# Mutations in a minibinder against subunit D of 1,2-phenylacetyl-CoA epoxidase

The binder covers a surface made largely of loops, with a few helical residues, on subunit D of bacterial 1,2-phenylacetyl-CoA epoxidase. This surface mixes aliphatic and aromatic side chains with charged groups and accessible backbone.

Target sequence: MAADQEALVSALKTVKDPELNVNVVDLGLVYSIQSREDEVDVEMTLTSPACPVGPEMLRSAVTALEKVEGVSKANVRLVMSPPWSPDRMSDDARDELGYF

Starting binder, 86 residues: SNERYRRPRQIREDYARDLRRAFKRLLRIDSERELRREIERMRREAARRIARHFAAGQISEMMVMVMAWMFERMAEKVMEEWRRGR

A model of the two together, with the target as the first chain:
Amino acid sequence: MAADQEALVSALKTVKDPELNVNVVDLGLVYSIQSREDEVDVEMTLTSPACPVGPEMLRSAVTALEKVEGVSKANVRLVMSPPWSPDRMSDDARDELGYF
Amino acid sequence: SNERYRRPRQIREDYARDLRRAFKRLLRIDSERELRREIERMRREAARRIARHFAAGQISEMMVMVMAWMFERMAEKVMEEWRRGR
Repeated sequence: MAADQEALVSALKTVKDPELNVNVVDLGLVYSIQSREDEVDVEMTLTSPACPVGPEMLRSAVTALEKVEGVSKANVRLVMSPPWSPDRMSDDARDELGYF
Repeated sequence: SNERYRRPRQIREDYARDLRRAFKRLLRIDSERELRREIERMRREAARRIARHFAAGQISEMMVMVMAWMFERMAEKVMEEWRRGR
């Protein structure tokens, strides 16, 4: 049985960009979450493939997803299309980044 | 949560505080044309400030985009507040 989508989203919300101190879901960096049986495939983006914090964030995402009940393997893949923009940020991210 | 990320977080916080203070002062302007002119001047100053931090390696490209976005959002909110007060 595929893992619960809400649980996967909640796991990813524990993964933060260390510079902005905002989680990757609220930043709009998670483009897809697909689960099949005990495996999860996630597509995430970054502003560039050479982003210095990228590898750490991707590893943290794998770790967080594999803690979810029913997940034995998580595959987190970097995608560069469509390009990220600040318009993808949630209202919670906007509040976190210091009001307007 | 570690020390290497304190500087970029502080840069963003100081920038946001400085913007809030500057935009609040703009509500006193009587003319929409003057208000827009001042916002444009502030936009150029913000862009230079952001560029200096980026060139110094103090903030990431993502932070550059976030800080530029913060400016535009504050400018939109100030225009709305200014119009409502008129």

All structures and changes in binding described here are computational predictions, not experimental observations. Each candidate is built from the current lead, initially the starting binder, and compared with it. Residues belong to the binder unless identified as the target's.

## Glu61 to Ser and Trp69 to Val

Mutating Glu61 to Ser and Trp69 to Val, both in helix 3, gives a candidate far inferior by the score. In the current lead, Glu61 rests against target Thr47, while the Trp69 ring spans target Pro86, Met89, Arg94 and Phe100. The candidate cannot be placed reliably on the target. Lost packing is a plausible cause, but the two effects cannot be separated.

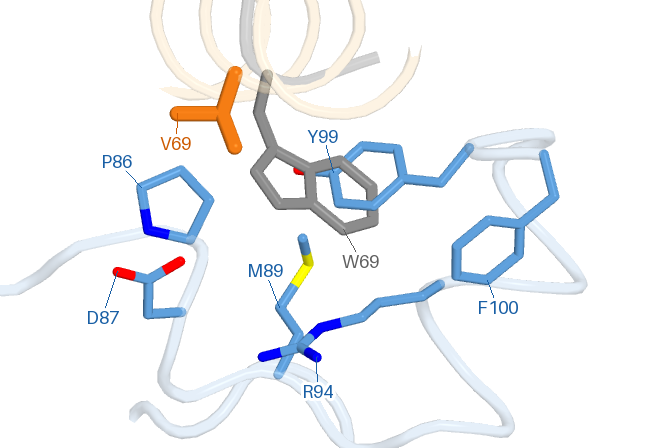
Trp69 to Val near target Pro86, Met89, Arg94 and Phe100, with the old side chain gray, the new one orange and target residues blue. Here and below, any dashes link polar atoms that lie close in one sampled model; the description keeps to bonds found in a majority of the models.

## Trp69 to Leu

With Trp69 to Leu alone, the modelled interface deteriorates sharply. Leucine still reaches target Pro86 and Phe100, but not target Met89 or Arg94. A smaller side chain that offers only hydrophobic contact apparently cannot replace the broad indole.

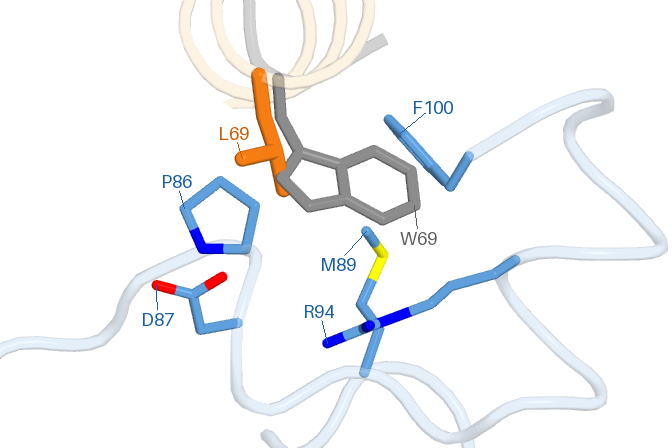
Trp69 to Leu beside target Pro86, Met89, Arg94 and Phe100.

## Arg73 to Tyr and Lys77 to Trp

Changing Arg73 to Tyr and Lys77 to Trp in helix 3 leaves the score about level, and the current lead stays. Tyrosine removes a positive charge near target Arg94 but only grazes target Gly98, and Trp77 finds no stable partner. Target Phe100 loses contact with positions 69, 73 and 77 while gaining Arg20. Relief of repulsion may offset the lost packing.

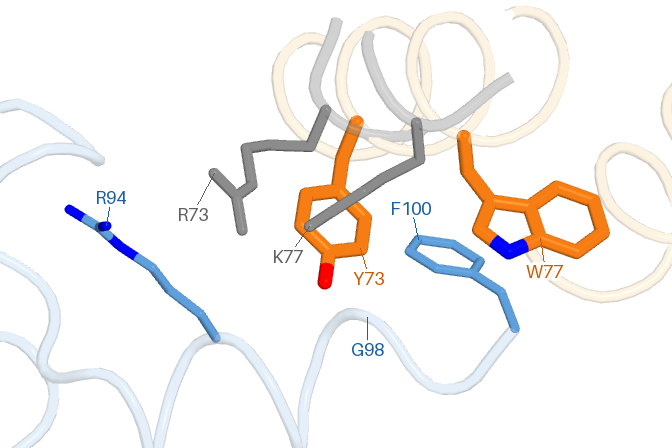
Arg73 to Tyr and Lys77 to Trp, with target Arg94, Gly98 and Phe100.

## Arg9 to Pro and Trp69 to Lys

The candidate combining Arg9 to Pro in helix 1 with Trp69 to Lys is far inferior by the score. Arg9 normally hydrogen-bonds to the backbone of target Pro18 and lies against target Asn21. No dependable binding geometry emerges after the mutations. Proline could disturb the helix, while lysine would replace aromatic packing with a positive charge near target Arg94.

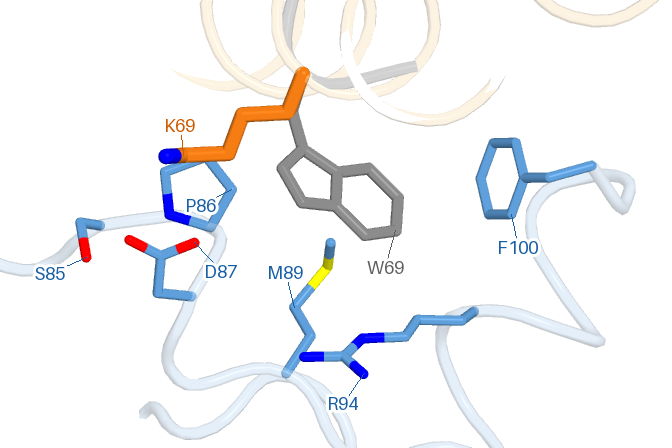
Trp69 to Lys, superimposed on the earlier design's pose, with target Pro86, Asp87, Met89 and Arg94.

## Ala16 to Leu and Met70 to Trp

The modelled interface deteriorates with Ala16 to Leu in helix 1 and Met70 to Trp in helix 3. Both original residues have little contact with the target. Leu16 now brushes target Leu97, Trp70 lies against target Leu97 and Tyr99, and Glu61 gains a hydrogen bond to target Ser48. However, Arg9 releases target Pro18 and Asn21, and Val66 leaves target Leu20, suggesting that the added bulk displaces more useful contacts.

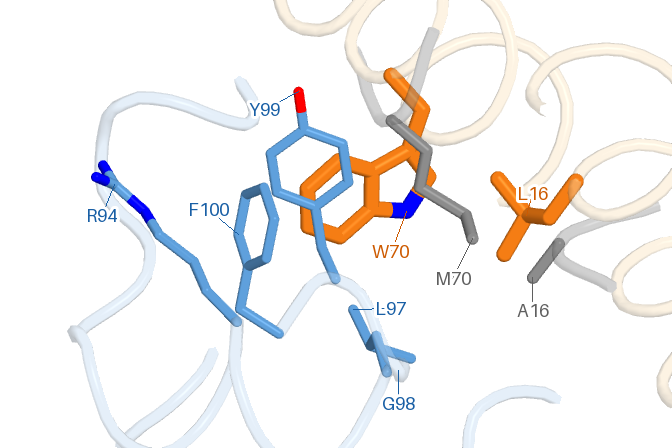
Met70 to Trp and Ala16 to Leu near target Leu97, Gly98, Tyr99 and Phe100.

## Glu61 to Asn and Val66 to Tyr

Glu61 to Asn with Val66 to Tyr, both in helix 3, proves far inferior by the score. Val66 ordinarily sits against target Leu20, where a tyrosine ring may be too large. The candidate's placement is uncertain, and the change beside target Thr47 could also contribute.

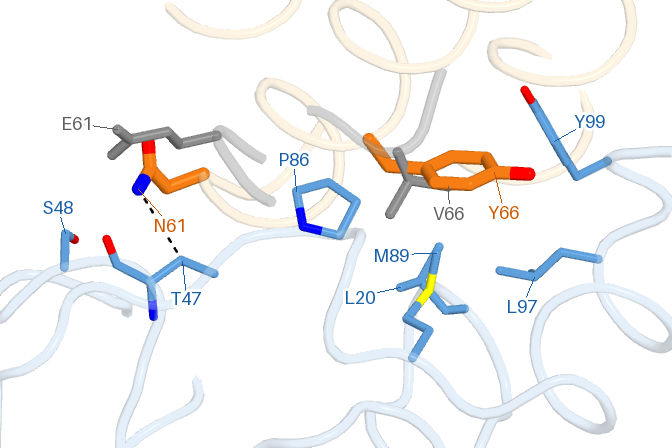
Val66 to Tyr and Glu61 to Asn, with target Leu20, Thr47, Ser48 and Met89.

## Met62 to Asn

The single mutation Met62 to Asn in helix 3 makes the modelled interface deteriorate severely. Methionine nestles among target Leu20, Leu29, Thr47 and Trp84, whereas the asparagine candidate has no well-defined bound position. A short polar amide probably fills this mostly nonpolar pocket poorly and is costly to remove from water.

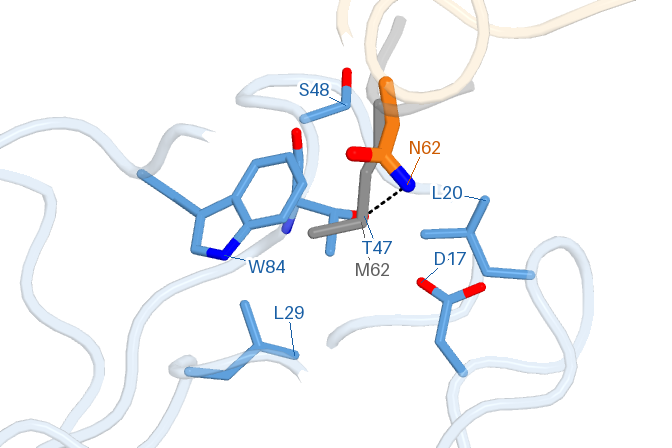
Met62 to Asn among target Leu20, Leu29, Thr47 and Trp84.

## Arg9 to Tyr and Met74 to Glu

Pairing Arg9 to Tyr with Met74 to Glu in helix 3 is inferior by the score. Tyr9 keeps none of arginine's interactions with target Pro18 and Asn21, and position 74 shifts from target Phe100 to target Tyr99. The lost hydrogen bond, the new charge beside aromatic rings, or both may be responsible.

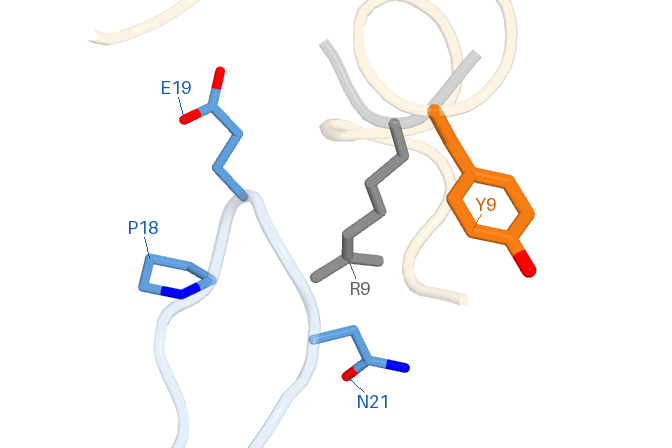
Arg9 to Tyr beside target Pro18, Glu19 and Asn21.

## Arg4 to Phe and Pro8 to Lys

The score is essentially unchanged by Arg4 to Phe and Pro8 to Lys, early in helix 1, and neither is kept. Position 4 makes no lasting contact in either form. Lys8 touches target Glu19 as proline does, without forming a salt bridge. Arg9 loses target Asn21 and Trp69 loses target Phe100, with little net effect.

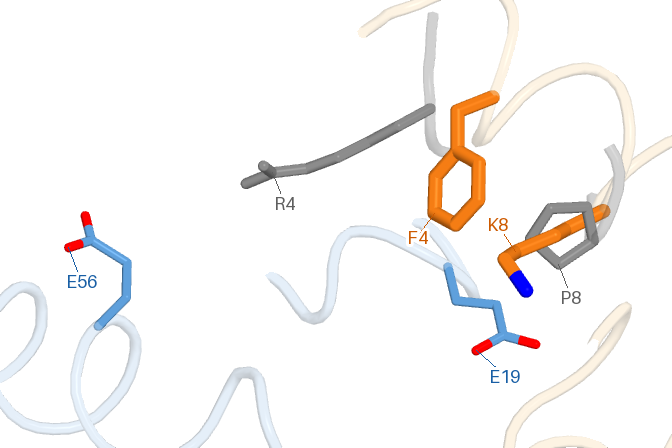
Pro8 to Lys and Arg4 to Phe, with target Glu19 and Glu56.

## Arg12 to Ile and Ser60 to Lys

With Arg12 to Ile in helix 1 and Ser60 to Lys in the loop before helix 3, the modelled interface deteriorates greatly. Ile12 scarcely reaches target Leu97, against which arginine rests. Lys60 keeps the backbone hydrogen bond to target Glu19 but loses the one from the serine hydroxyl, so a well-placed donor may matter more here than opposite charge. Tyr5, Arg9 and Trp69 also lose interactions with target Glu19, Pro18 and Phe100, respectively.

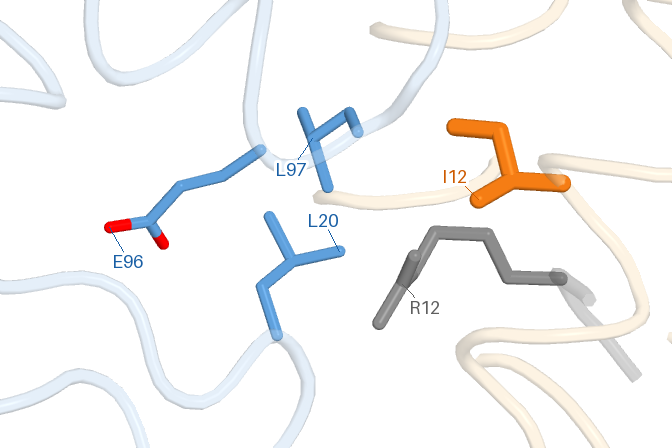
Arg12 to Ile near target Leu20, Glu96 and Leu97.

## Pro8 to Ala and Glu13 to Ala

Pro8 to Ala with Glu13 to Ala, both in helix 1, is superior by the score and becomes the current lead. Ala8 retains the contact with target Glu19, position 13 still has no steady partner, and Arg9 shifts its packing from target Asn21 to target Glu19. These small changes do not clearly explain the gain. Alanine may stabilize the helix, although neither mutation is tested alone.

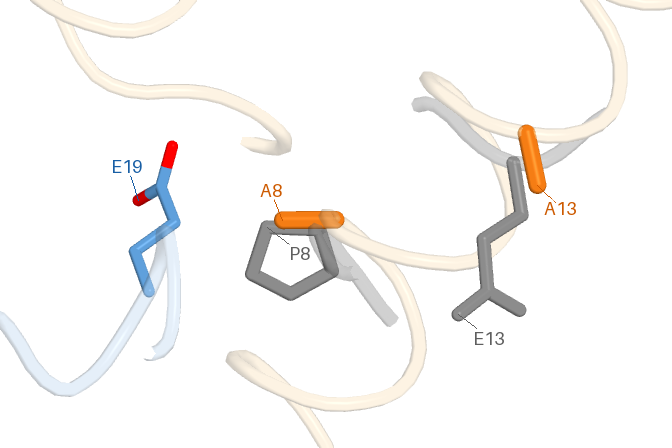
Pro8 to Ala and Glu13 to Ala, with target Glu19.

## Arg9 to His and Val66 to Lys

Introducing Arg9 to His and Val66 to Lys yields a candidate far inferior by the score. Its position on the target is unresolved. Histidine may be too short to reach the backbone of target Pro18, and lysine would bring a charge to the nonpolar contact with target Leu20.

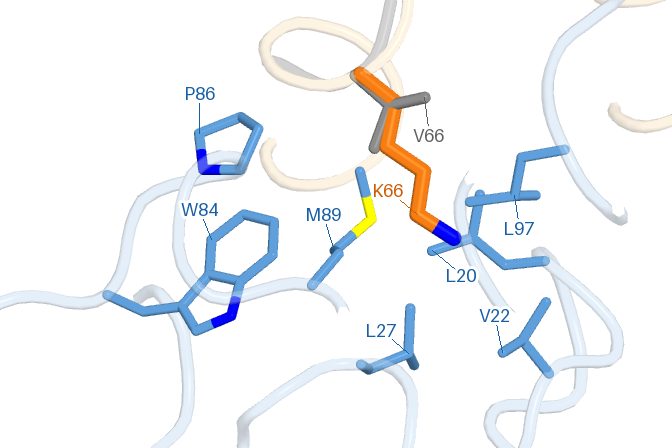
Val66 to Lys, overlaid on the earlier design's pose, with target Leu20, Leu27, Trp84 and Met89.

## Met62 to Leu

Met62 to Leu scores on a par with the current lead and is not adopted. Leucine keeps the packing with target Leu20, Thr47 and Trp84, loses target Leu29, and adds a backbone hydrogen bond to target Thr47. Elsewhere, Tyr5 parts from target Glu19 and Met65 from target Pro86. Taken with the asparagine result, this suggests that the pocket needs hydrophobic bulk more than methionine specifically.

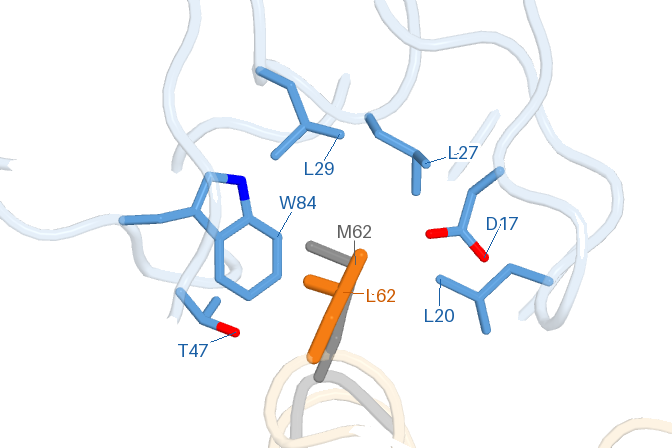
Met62 to Leu among target Leu20, Leu27, Leu29, Thr47 and Trp84.

## Trp69 to Asp

With Trp69 to Asp, the modelled interface improves greatly, and this candidate becomes the current lead. Aspartate keeps contact with target Pro86, gives up target Met89, Arg94 and Phe100, and both touches and hydrogen-bonds to target Tyr99. Arg4 gains a salt bridge with target Glu19, Met62 reaches target Leu27 and Val66 reaches target Met89, while Glu61 leaves target Thr47.

The hydrogen bond and the adjusted fit apparently outweigh the nearby negative charge of target Asp87. Smaller size alone is an unlikely explanation, because leucine is similar in shape, cannot make this bond, and scores poorly.

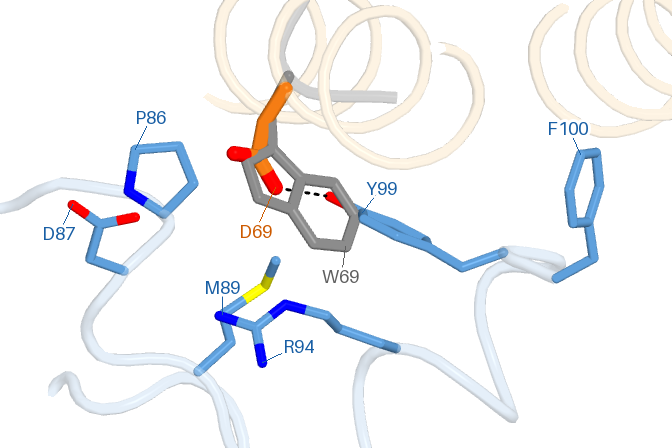
Trp69 to Asp beside target Pro86, Asp87, Arg94 and Tyr99.

## Lys77 to Val

Mutating Lys77 to Val makes no appreciable difference to the score, so lysine stays. Both side chains lie against target Phe100, which suggests that this contact relies on their hydrocarbon portions and needs no charge.

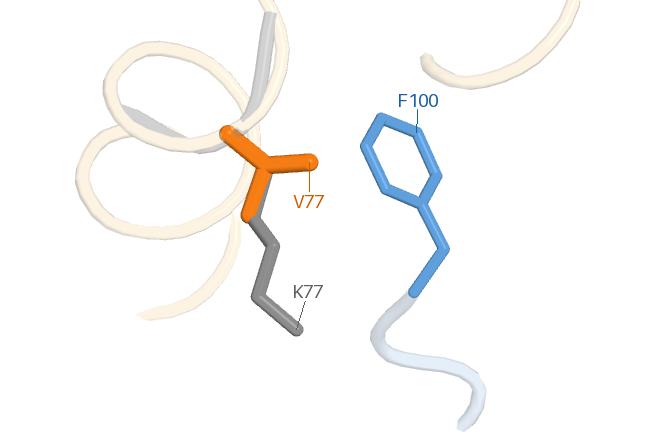
Lys77 to Val next to target Phe100.

## Ile59 to His

Ile59 to His, in the loop before helix 3, is inferior by the score. Either residue only skims target Glu19, so direct contacts do not explain the result. Ala16 gains contact with target Gly98, but the salt bridge from Arg4 to target Glu19 disappears, pointing to a possible indirect effect.

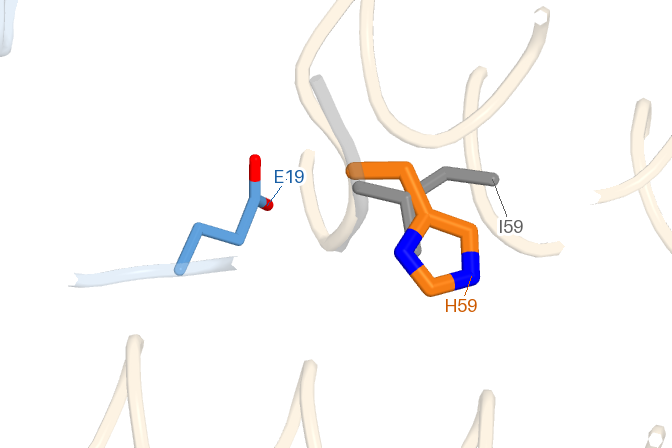
Ile59 to His near target Glu19.

## Arg12 to Val and Met74 to Glu

When Arg12 to Val accompanies Met74 to Glu, the modelled interface deteriorates. In the current lead, Arg12 rests on target Leu97 and hydrogen-bonds to its backbone, whereas valine hardly reaches it. Glu74 keeps contact with target Phe100 and bonds to its backbone, but loses target Tyr99.

Arg9 gains interactions with target Glu19 and Asn21, and Leu19 with target Phe100. These apparently fail to compensate, as Arg4, Tyr5 and Arg20 also lose their links to target Glu19, Val53 and Gly98, respectively.

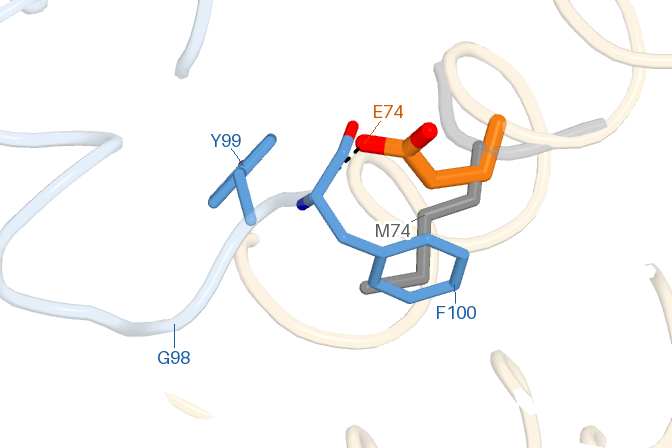
Met74 to Glu beside target Gly98, Tyr99 and Phe100.

## Arg9 to Tyr and Arg12 to Gly

The candidate carrying Arg9 to Tyr and Arg12 to Gly is far inferior by the score. No trustworthy complex is predicted. The mutations remove the arginines that hydrogen-bond to the backbone of target Pro18 and Leu97, and glycine may also loosen helix 1.

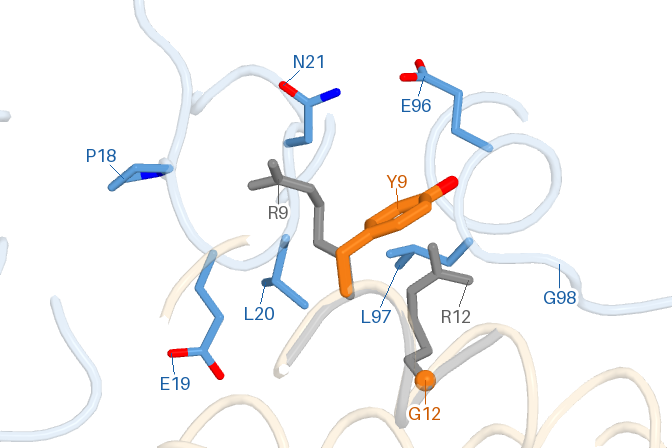
Arg9 to Tyr and Arg12 to Gly, superimposed on the earlier design's pose, with target Pro18, Glu19 and Leu97.

## Pro8 to Ala, Glu13 to Ala and Trp69 to Asp together

The best design overall carries Pro8 to Ala, Glu13 to Ala and Trp69 to Asp. It is far superior to the starting binder by the score, and its interface is predicted with confidence.

Final sequence: SNERYRRARQIRADYARDLRRAFKRLLRIDSERELRREIERMRREAARRIARHFAAGQISEMMVMVMADMFERMAEKVMEEWRRGR

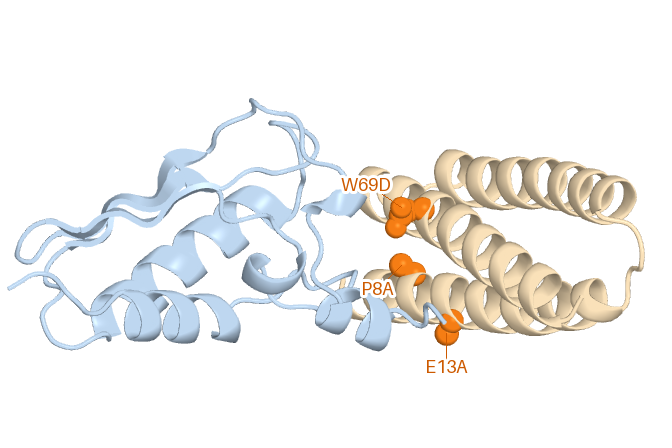
The whole final complex, with the target pale blue, the binder pale orange and side chains that differ from the start as orange spheres.

The predictions favor a hydrophobic center on helix 3, where Met62, Met63, Met65 and Val66 cover the surface around target Leu20 and Trp84. Position 62 accepts methionine or leucine. At position 69, aspartate bonded to target Tyr99 is preferred even over tryptophan. Met70, Met74, Lys77 and Val78 extend the packing across target Tyr99 and Phe100, with valine serving about equally well at position 77.

Around this center, the favored design presents Arg4 and Ser60 to target Glu19, while Arg9, Arg12 and Arg20 donate hydrogen bonds to the target backbone. Alanines at positions 8 and 13 are favored as a pair.

The predictions argue directly against asparagine at 62, leucine at 69 and histidine at 59. Less certainly, because the evidence comes from paired mutations, they disfavor replacing Arg9, Arg12 or Ser60, placing bulk or charge at 66, enlarging positions 16 and 70 together, and introducing glutamate at 74.